Biochemist: The target is an HPt domain-containing protein from unclassified Verrucomicrobiota.

Target sequence: METPDRLSQEKPAVDAAAIERLREIGDGDVAFLKDVFSAFETDTAKRLVAMRETLTAGDFTGLKRAAHTVKGSGLNVGASNLAASCLQLEQLAGSGKLEGAAELIARIEEEFKRVVAELSGFAQG

Starting nanobody, numbered sequentially like the target: QVQLVESGGGLVQPGRSLRLSCAASGYFLDVLLTAWYRQAPGKQRELVASIFSNGITRYADSVKGRFTISRDNGKNTVYLQMNSLKPEDTAVYYCNVGLLEYWGQGTQVTVSS

Structure prediction before any mutation:
């Protein structure tokens, strides 16, 4: 059984260096940073719903686009694990084979929750 | 591969307008944040305008009220409308996505009488 501190330090969902780049882009304006986080959270939540809908519809092009978009947004906030799972889904959708797509989407949804929780900590600054 | 191509720069007189375009391939501009930066000779590159995926826009104080950023998702293109241009707006203007990761080659804007 691992302590909570070890788990949080070993595998952060968000790379702090990416957040520092966001602070520099916003010239230290906390409102800019909060707008980035709000846009990420709202947009990604919508895209996750789209992943589920396009998968059910057999819409490979739509699924690939949703995965690609969340990959890009994830990299922007330093969420490399989220982005890596989205890359896998993007590649799977691009191949026209959807076996395992639901499991990837579930992994993406869970990682998104971890990312959102960590982003809230950076906004407390 | 991600490619950004800026266009629309040129030499104009003070008070005139220009519209810059940034066309993207290999990257969808309806992601989190797209921005215009500029760099004048001997100065650091500075953020001019940004547009978020949810439509929020932000501007440097020096350009507020004169510049407007917009996005056409159907053309995968972002624009910078620059009105009431001043000599101090002279710079190379760059399109940026991926939070400083992907850059275009830049387009020169020169405002001179």
């Amino acid at each position: 059984m691992e302590t909570p501190d070890r788990l949080s330090q070993e595998k952060p969902a968000v790379d702090a260096a990416a957040i520092e780049r966001l602070r520099e882009i916003g010239d230290g304006d906390v409102a800019f940073l909060k707008d980035v986080f709000s846009a990420f959270e709202t947009d990604t939540a919508k895209r996750l719903v789209a992943m589920r809908e396009t998968l059910t519809a057999g819409d490979f092009t739509g699924l690939k686009r949703a995965a690609h978009t969340v990959k890009g947004s994830g990299l922007n906030v330093g969420a490399s694990n989220l982005a890596a799972s989205c890359l896998q889904l993007e590649q799977l959708a691009g191949s026209g084979k959807l076996e395992g797509a639901a499991e990837l989407i579930a992994r993406i949804e869970e990682e998104f929750k971890r990312v959102v929780a960590e982003l809230s900590g950076f906004a407390q600054g | 591969q991600v490619q950004l191509v800026e266009s629309g720069g040129g030499l104009v007189q003070p008070g005139r307008s220009l519209r810059l375009s940034c066309a993207a391939s290999g990257y969808f501009l309806d992601v989190l944040l797209t921005a215009w930066y500029r760099q004048a000779p001997g100065k650091q590159r500075e953020l001019v305008a940004s547009i978020f995926s949810n439509g929020i826009t932000r501007y440097a104080d020096s350009v507020k009220g004169r510049f407007t950023i917009s996005r056409d998702n159907g053309k995968n293109t972002v624009y910078l409308q620059m009105n009431s241009l001043k000599p101090e707006d002279t710079a190379v203007y760059y399109c940026n996505v991926g939070l400083l990761e992907y850059w275009g080659q830049g387009t020169q804007v020169t405002v001179s009488s």

Structural biologist: All structures and binding effects here are computed, not measured.

Biochemist: Say we engineer Asp30→Asn and Arg58→Leu into the binder. Asp30 in CDR1 pairs with target Arg65. Arg58 in CDR2 forms salt bridges with target Asp29 and Asp35, hydrogen-bonds to Ala31's backbone and rests on Phe32. Gain, loss or no real change?

Structural biologist: A large predicted loss, with no reliable pose. Removing both charges probably costs the salt bridges.

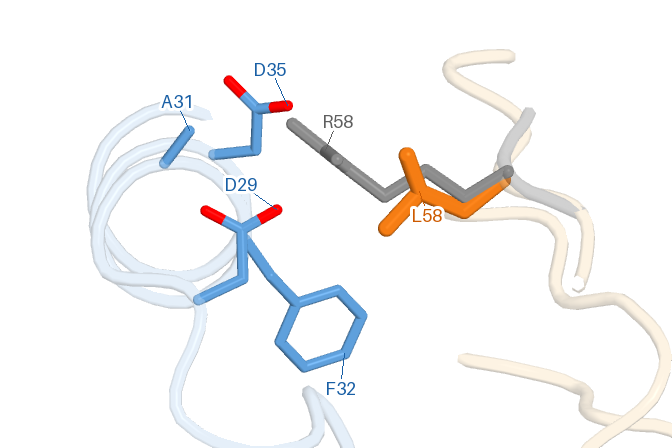
Arg58→Leu overlaid on the earlier pose near target Asp29, Phe32 and Asp35, with the old side chain gray, the new orange and the target blue. Throughout, dashed lines are the polar contacts of just the one model drawn; the text follows the consensus of the predictions, so the two can differ.

Biochemist: How do Asp30→Ile, Phe52→Tyr and Arg58→Lys affect the bound state? Phe52 in CDR2 lies against target Phe32, Asp35, Val36 and Ala39.

Structural biologist: It is strongly destabilised in the prediction, and the pose is uncertain. Lysine keeps the charge, but any of the three could be responsible.

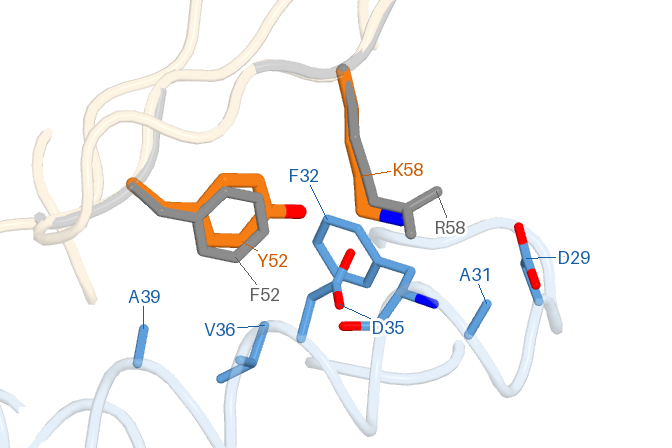
Phe52→Tyr and Arg58→Lys overlaid on the earlier pose near target Asp29, Phe32 and Val36.

Biochemist: Are Gly26→Ser, Leu32→Ile and Arg58→Asp expected to enhance or reduce affinity? In CDR1, Gly26 grazes target His68, while Leu32 nestles against Val36, Ala39, Phe40 and Asn76.

Structural biologist: Expected to reduce it sharply, leaving no dependable pose. Asp58 would face the target's aspartates, so repulsion is plausible.

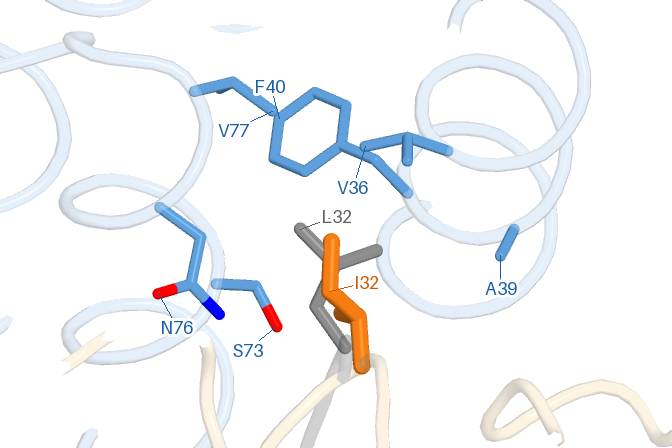
Leu32→Ile beside target Val36, Phe40 and Asn76.

Biochemist: Say we make Asp30→Glu and, in CDR3, Gly98→Ser, where glycine brushes target Asn76. Gain or loss?

Structural biologist: No real predicted change, so the baseline stays. The pose shifts: Glu30 loses target Arg65, Ser98 makes a backbone hydrogen bond with Arg21, and binder Tyr27 gains packing while Val31 and Leu32 lose some. These may cancel.

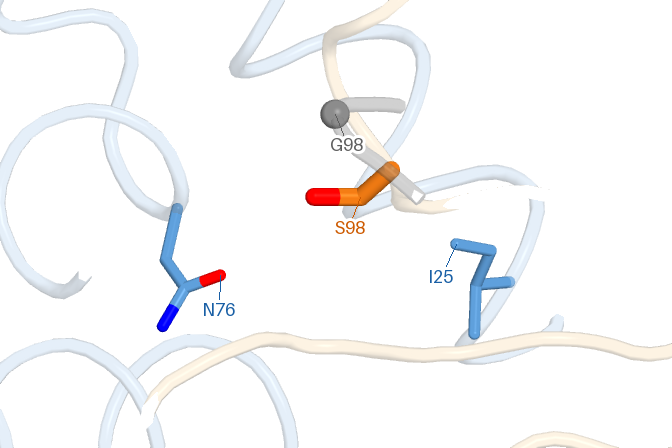
Gly98→Ser near target Ile25 and Asn76, with the old binder overlaid on the new pose.

Biochemist: What do Gly26→Ala, Phe28→Leu and Leu33→Asn in CDR1 do to the complex? Phe28 leans on target Arg65 and His68; Leu33 skims Phe32 and Asn76.

Structural biologist: They are predicted to destabilise it. In a shifted pose, Ala26 has no stable partner, Leu28 keeps only His68, and Asn33 makes a backbone hydrogen bond with Asn76. Binder Leu32 leaves target Ala39 and Phe40, perhaps outweighing that bond.

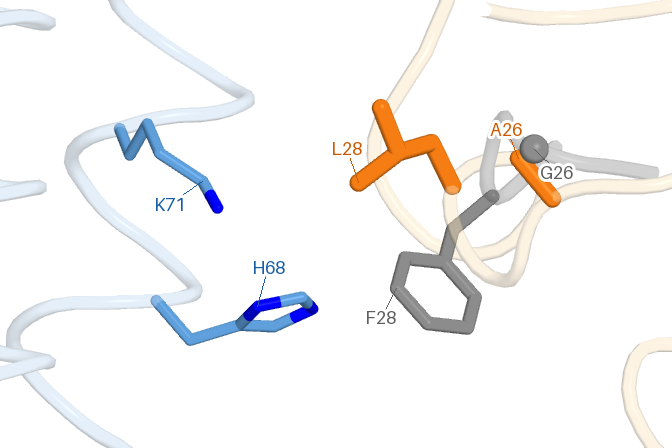
Phe28→Leu and Gly26→Ala near target His68 and Lys71, with the old binder overlaid on the new pose.

Biochemist: Should Phe52→Leu and Leu99→Phe raise or lower affinity? Leu99 in CDR3 contacts target Leu22, Ile25 and Asn76.

Structural biologist: Expected to raise it greatly, and this becomes the baseline. Leu52 touches target Asp35 and Val36, Phe99 touches Asn76, and binder Arg58 loses its Asp35 bridge. These sparser contacts don't explain the gain, though leucine may fit the helix surface more easily.

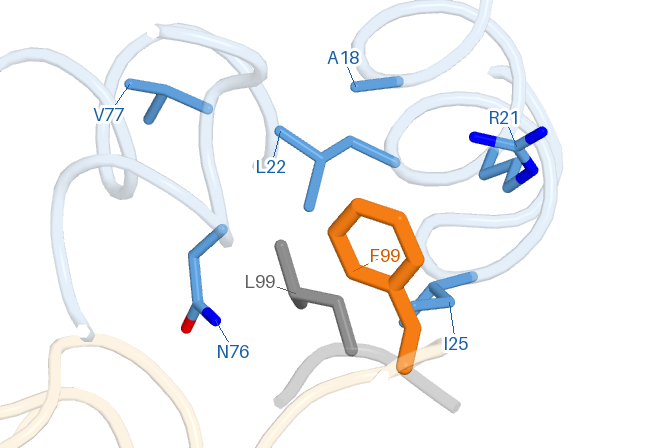
Leu99→Phe beside target Leu22, Ile25 and Asn76.

Biochemist: Say we add Val31→Gly, Leu33→Ile and Phe99→Val. Val31 in CDR1 now touches target Gly72, and Leu33 remains peripheral. Gain or loss?

Structural biologist: A predicted loss. Gly31 and Ile33 make backbone hydrogen bonds with target Asn76, and Val99 reaches Leu22. But binder Leu32 loses Val36, Ala39 and Phe40, probably a costly surrender of hydrophobic packing.

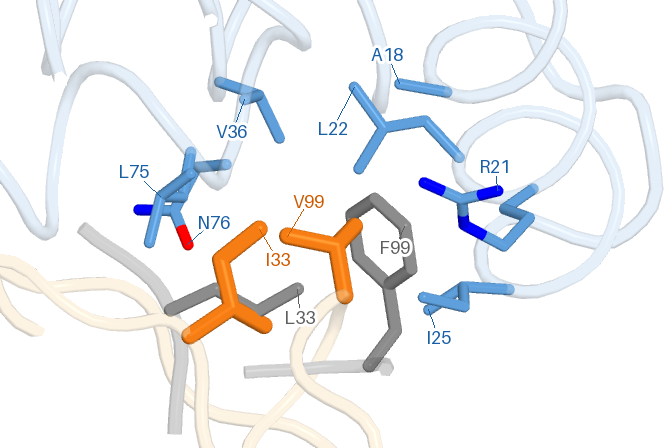
Phe99→Val and Leu33→Ile near target Leu22, Val36 and Asn76.

Biochemist: How does the bound state take Gly26→Lys, Asp30→Tyr and Arg58→Val? Binder Gly26 and Asp30 make only glancing contacts here; Arg58 engages target Gly26, Asp29 and Phe32.

Structural biologist: It is greatly destabilised in the model, with no trustworthy pose. Valine's inability to pair with Asp29 may contribute.

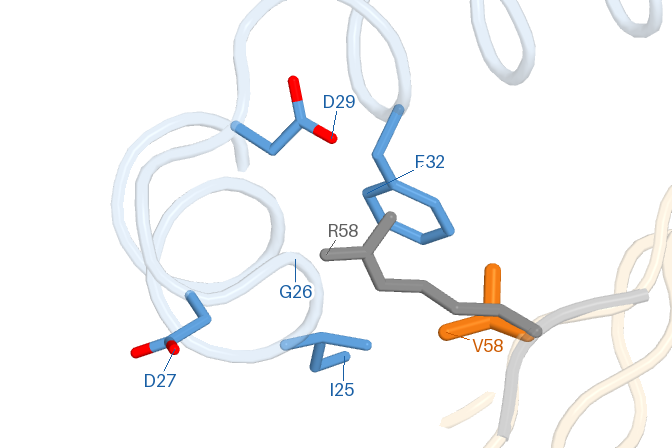
Arg58→Val overlaid on the earlier pose near target Gly26, Asp29 and Phe32.

Biochemist: Are Phe99→Leu and Leu100→Arg enhancing or reducing? These CDR3 residues rest on target Asn76 and Arg21, respectively.

Structural biologist: Expected to be reducing. Leu99 touches Leu22 and Asn76, but Arg100 finds no lasting partner, perhaps repelled by Arg21.

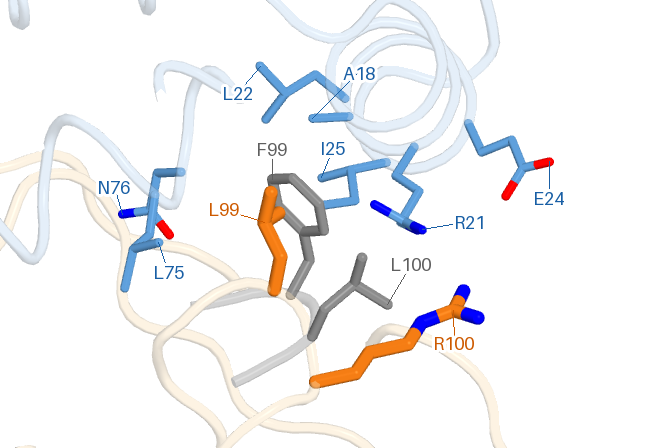
Phe99→Leu and Leu100→Arg near target Arg21, Leu22 and Asn76.

Biochemist: Say we introduce Leu32→Tyr, Val97→Ser and Glu101→Phe. Leu32 sits among target Val36, Ala39, Phe40, Ser73 and Asn76. In CDR3, Val97 grazes Asn76 and Glu101 has no steady contact. Gain or loss?

Structural biologist: A large predicted loss, without a credible pose. Tyrosine may be too bulky for Leu32's niche, though its effect isn't isolated.

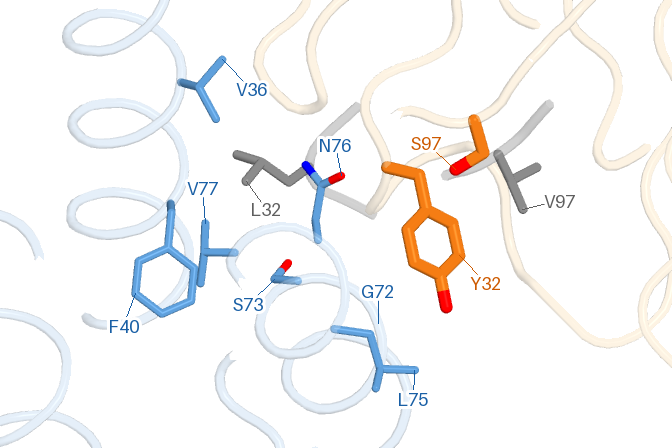
Leu32→Tyr and Val97→Ser near target Val36, Phe40 and Asn76.

Biochemist: What is the impact of Gly26→Thr, beside target His68, with Arg58→Leu at the Asp29 salt bridge?

Structural biologist: The modelled complex is destabilised. Thr26 makes no steady contact, and binder Phe28 loses His68. Leu58 retains only target Phe32, suggesting that packing alone cannot replace arginine's polar interactions.

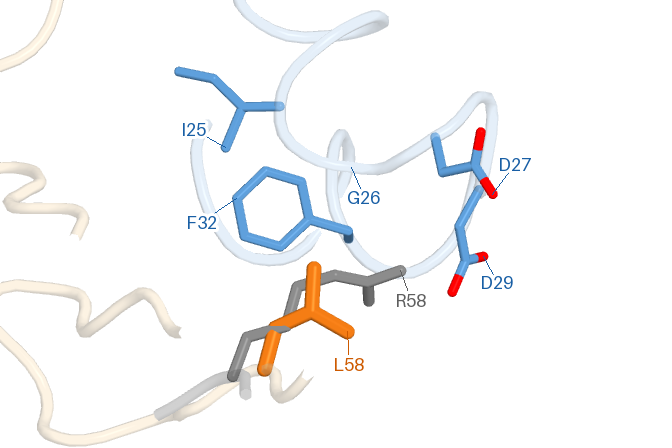
Arg58→Leu beside target Gly26, Asp29 and Phe32.

Biochemist: Should Thr34→Val, Ser53→Val and Phe99→Leu raise or lower affinity? Thr34 in CDR1 has no regular partner, Ser53 in CDR2 hydrogen-bonds to target Asp43, and Phe99 touches Asn76.

Structural biologist: Expected to raise it, so all three enter the baseline. Val34 stays out of contact, Val53 packs against target Ala39 and Asp43, and Leu99 meets Leu75. Binder Asp30 gains a backbone hydrogen bond with target Arg47. Valine may cover the helix better than serine, but the credit can't be divided.

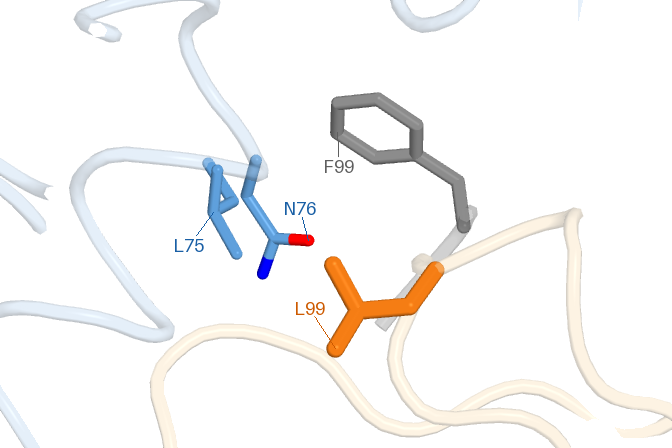
Phe99→Leu near target Leu75 and Asn76, with the old binder overlaid on the new pose.

Biochemist: Say we try Leu33→Met and Val53→Ile. Leu33 skims target Leu22, Ile25 and Asn76; Val53 covers Ala39 and Asp43. Gain or loss?

Structural biologist: No real predicted change, and neither is kept. Met33 reaches target Phe32 and Ile53 keeps valine's partners, while binder Asp30 loses its Arg47 hydrogen bond, possibly an even trade.

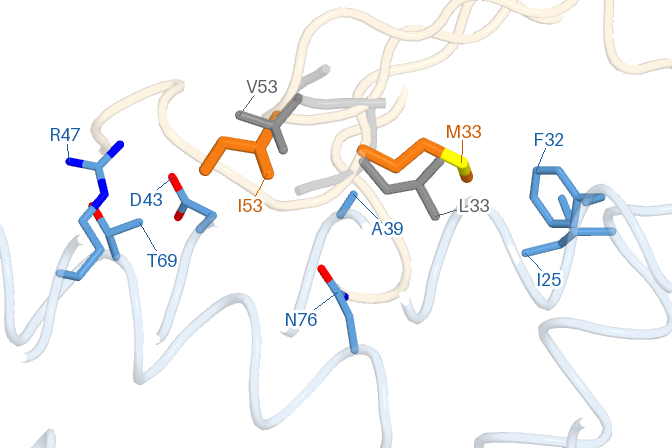
Val53→Ile and Leu33→Met near target Phe32, Ala39 and Asp43.

Biochemist: How do Leu32→Ile, Leu33→Tyr and Leu100→Ala affect the bound state? Leu32 contacts target Ala39, Phe40, Ser73 and Asn76, and Leu100 lies along Arg21.

Structural biologist: It is predicted to be destabilised. Tyr33 gains target Ile25 and Phe32, but Ile32 keeps only Phe40 and Ser73, and Ala100 loses Arg21. Both leucines' reach probably matters.

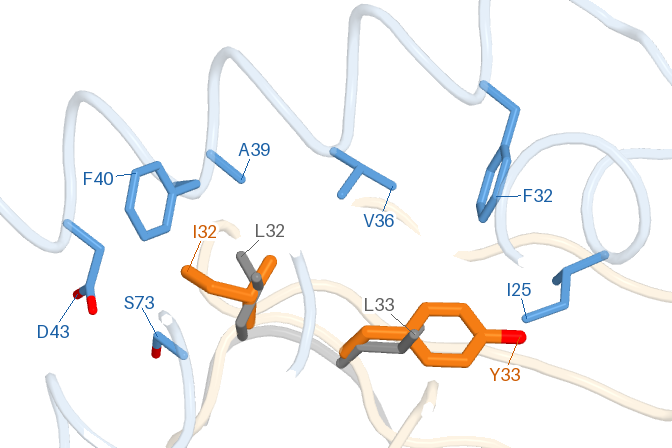
Leu32→Ile and Leu33→Tyr near target Ile25, Phe32 and Phe40.

Biochemist: Is Val53→Ile with Ile56→Val enhancing or reducing? Ile56 in CDR2 rests on target Asp35.

Structural biologist: Expected to be neither, so the baseline holds. Ile53 keeps target Asp43, and Val56 only brushes Asp35. Both positions seem to tolerate small aliphatic changes.

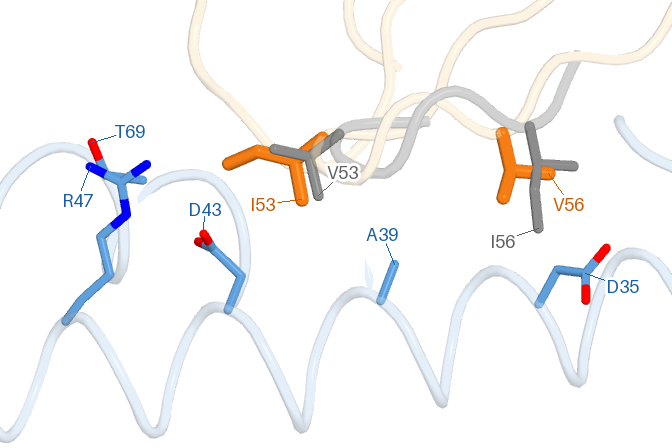
Val53→Ile and Ile56→Val near target Asp35, Ala39 and Asp43.

Biochemist: Say we pair Ile56→Val with Leu99→Phe, where leucine touches target Leu75. Gain or loss?

Structural biologist: No real predicted change, and neither is adopted. Val56 keeps target Asp35; Phe99 contacts Gly72 and Leu75 and makes a backbone hydrogen bond with Asn76. Either hydrophobic residue apparently serves at 99.

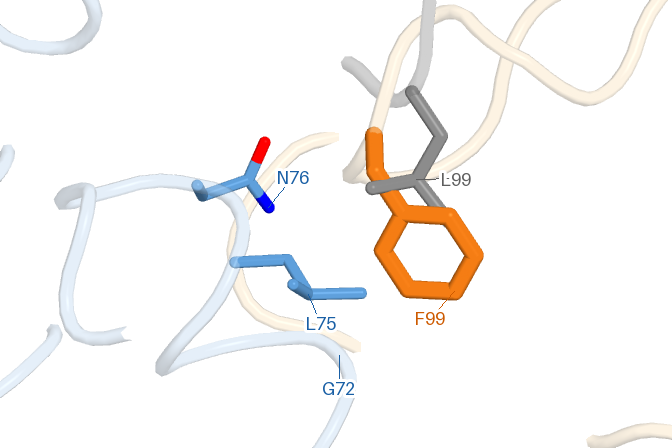
Leu99→Phe beside target Gly72, Leu75 and Asn76.

Biochemist: What do Asn54→Pro and Leu100→Ile do to the complex? Asn54 in CDR2 grazes target Ala39, and Leu100 contacts Arg21.

Structural biologist: They are predicted to destabilise it. Neither newcomer holds a contact, and binder Asp30 loses its salt bridge and hydrogen bond with target Arg47. Proline may constrain the loop, or isoleucine may be the wrong shape for Arg21.

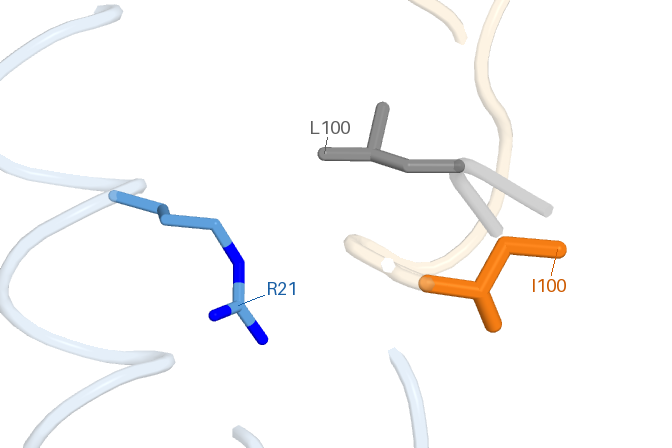
Leu100→Ile beside target Arg21.

Biochemist: Should Tyr27→Asn, Leu33→Phe and Arg58→Lys raise or lower affinity? Tyr27 in CDR1 lies on target His68, Leu33 is peripheral, and Arg58 engages Asp29 and Phe32.

Structural biologist: Expected to lower it. Lys58 preserves those contacts and Phe33 reaches target Leu22, but Asn27 merely brushes Arg65. Losing the aromatic contact with His68 may be the cost.

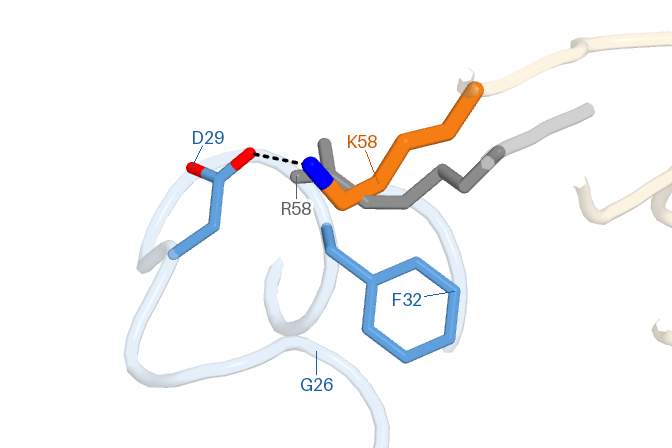
Arg58→Lys beside target Asp29 and Phe32.

Biochemist: Which design comes out best?

Structural biologist: The one carrying Thr34→Val, Phe52→Leu and Ser53→Val, with position 99 back to leucine. Its modelled interface is confident, and it is predicted to bind far better than the start.

Its sequence: QVQLVESGGGLVQPGRSLRLSCAASGYFLDVLLVAWYRQAPGKQRELVASILVNGITRYADSVKGRFTISRDNGKNTVYLQMNSLKPEDTAVYYCNVGLLEYWGQGTQVTVSS

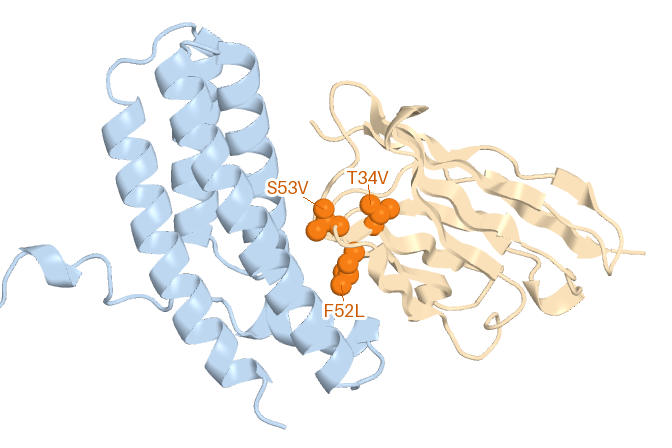
The final complex, with the target pale blue, the binder pale orange and side chains that differ from the start as orange spheres.

Biochemist: So what does this target want?

Structural biologist: The predictions favor hydrophobic packing on its helices, flanked by charge pairs. Binder Leu32 sits against target Ala39, Phe40, Ser73 and Asn76, while Leu52 and Val53 cover the helix face from Asp35 to Asp43. Binder Arg58 pairs with target Asp29 in a loop, and binder Asp30 with target Arg47, though that pairing seems more negotiable.

They also favor aromatics at binder 27 and 28, facing target His68 and Arg65, leucine or phenylalanine at 99, and leucine at 100 against target Arg21. They disfavor neutral or acidic residues at 58, replacing Leu100, and changes that pull Leu32 from its niche. Because mutations came in groups, each single-position preference remains an inference.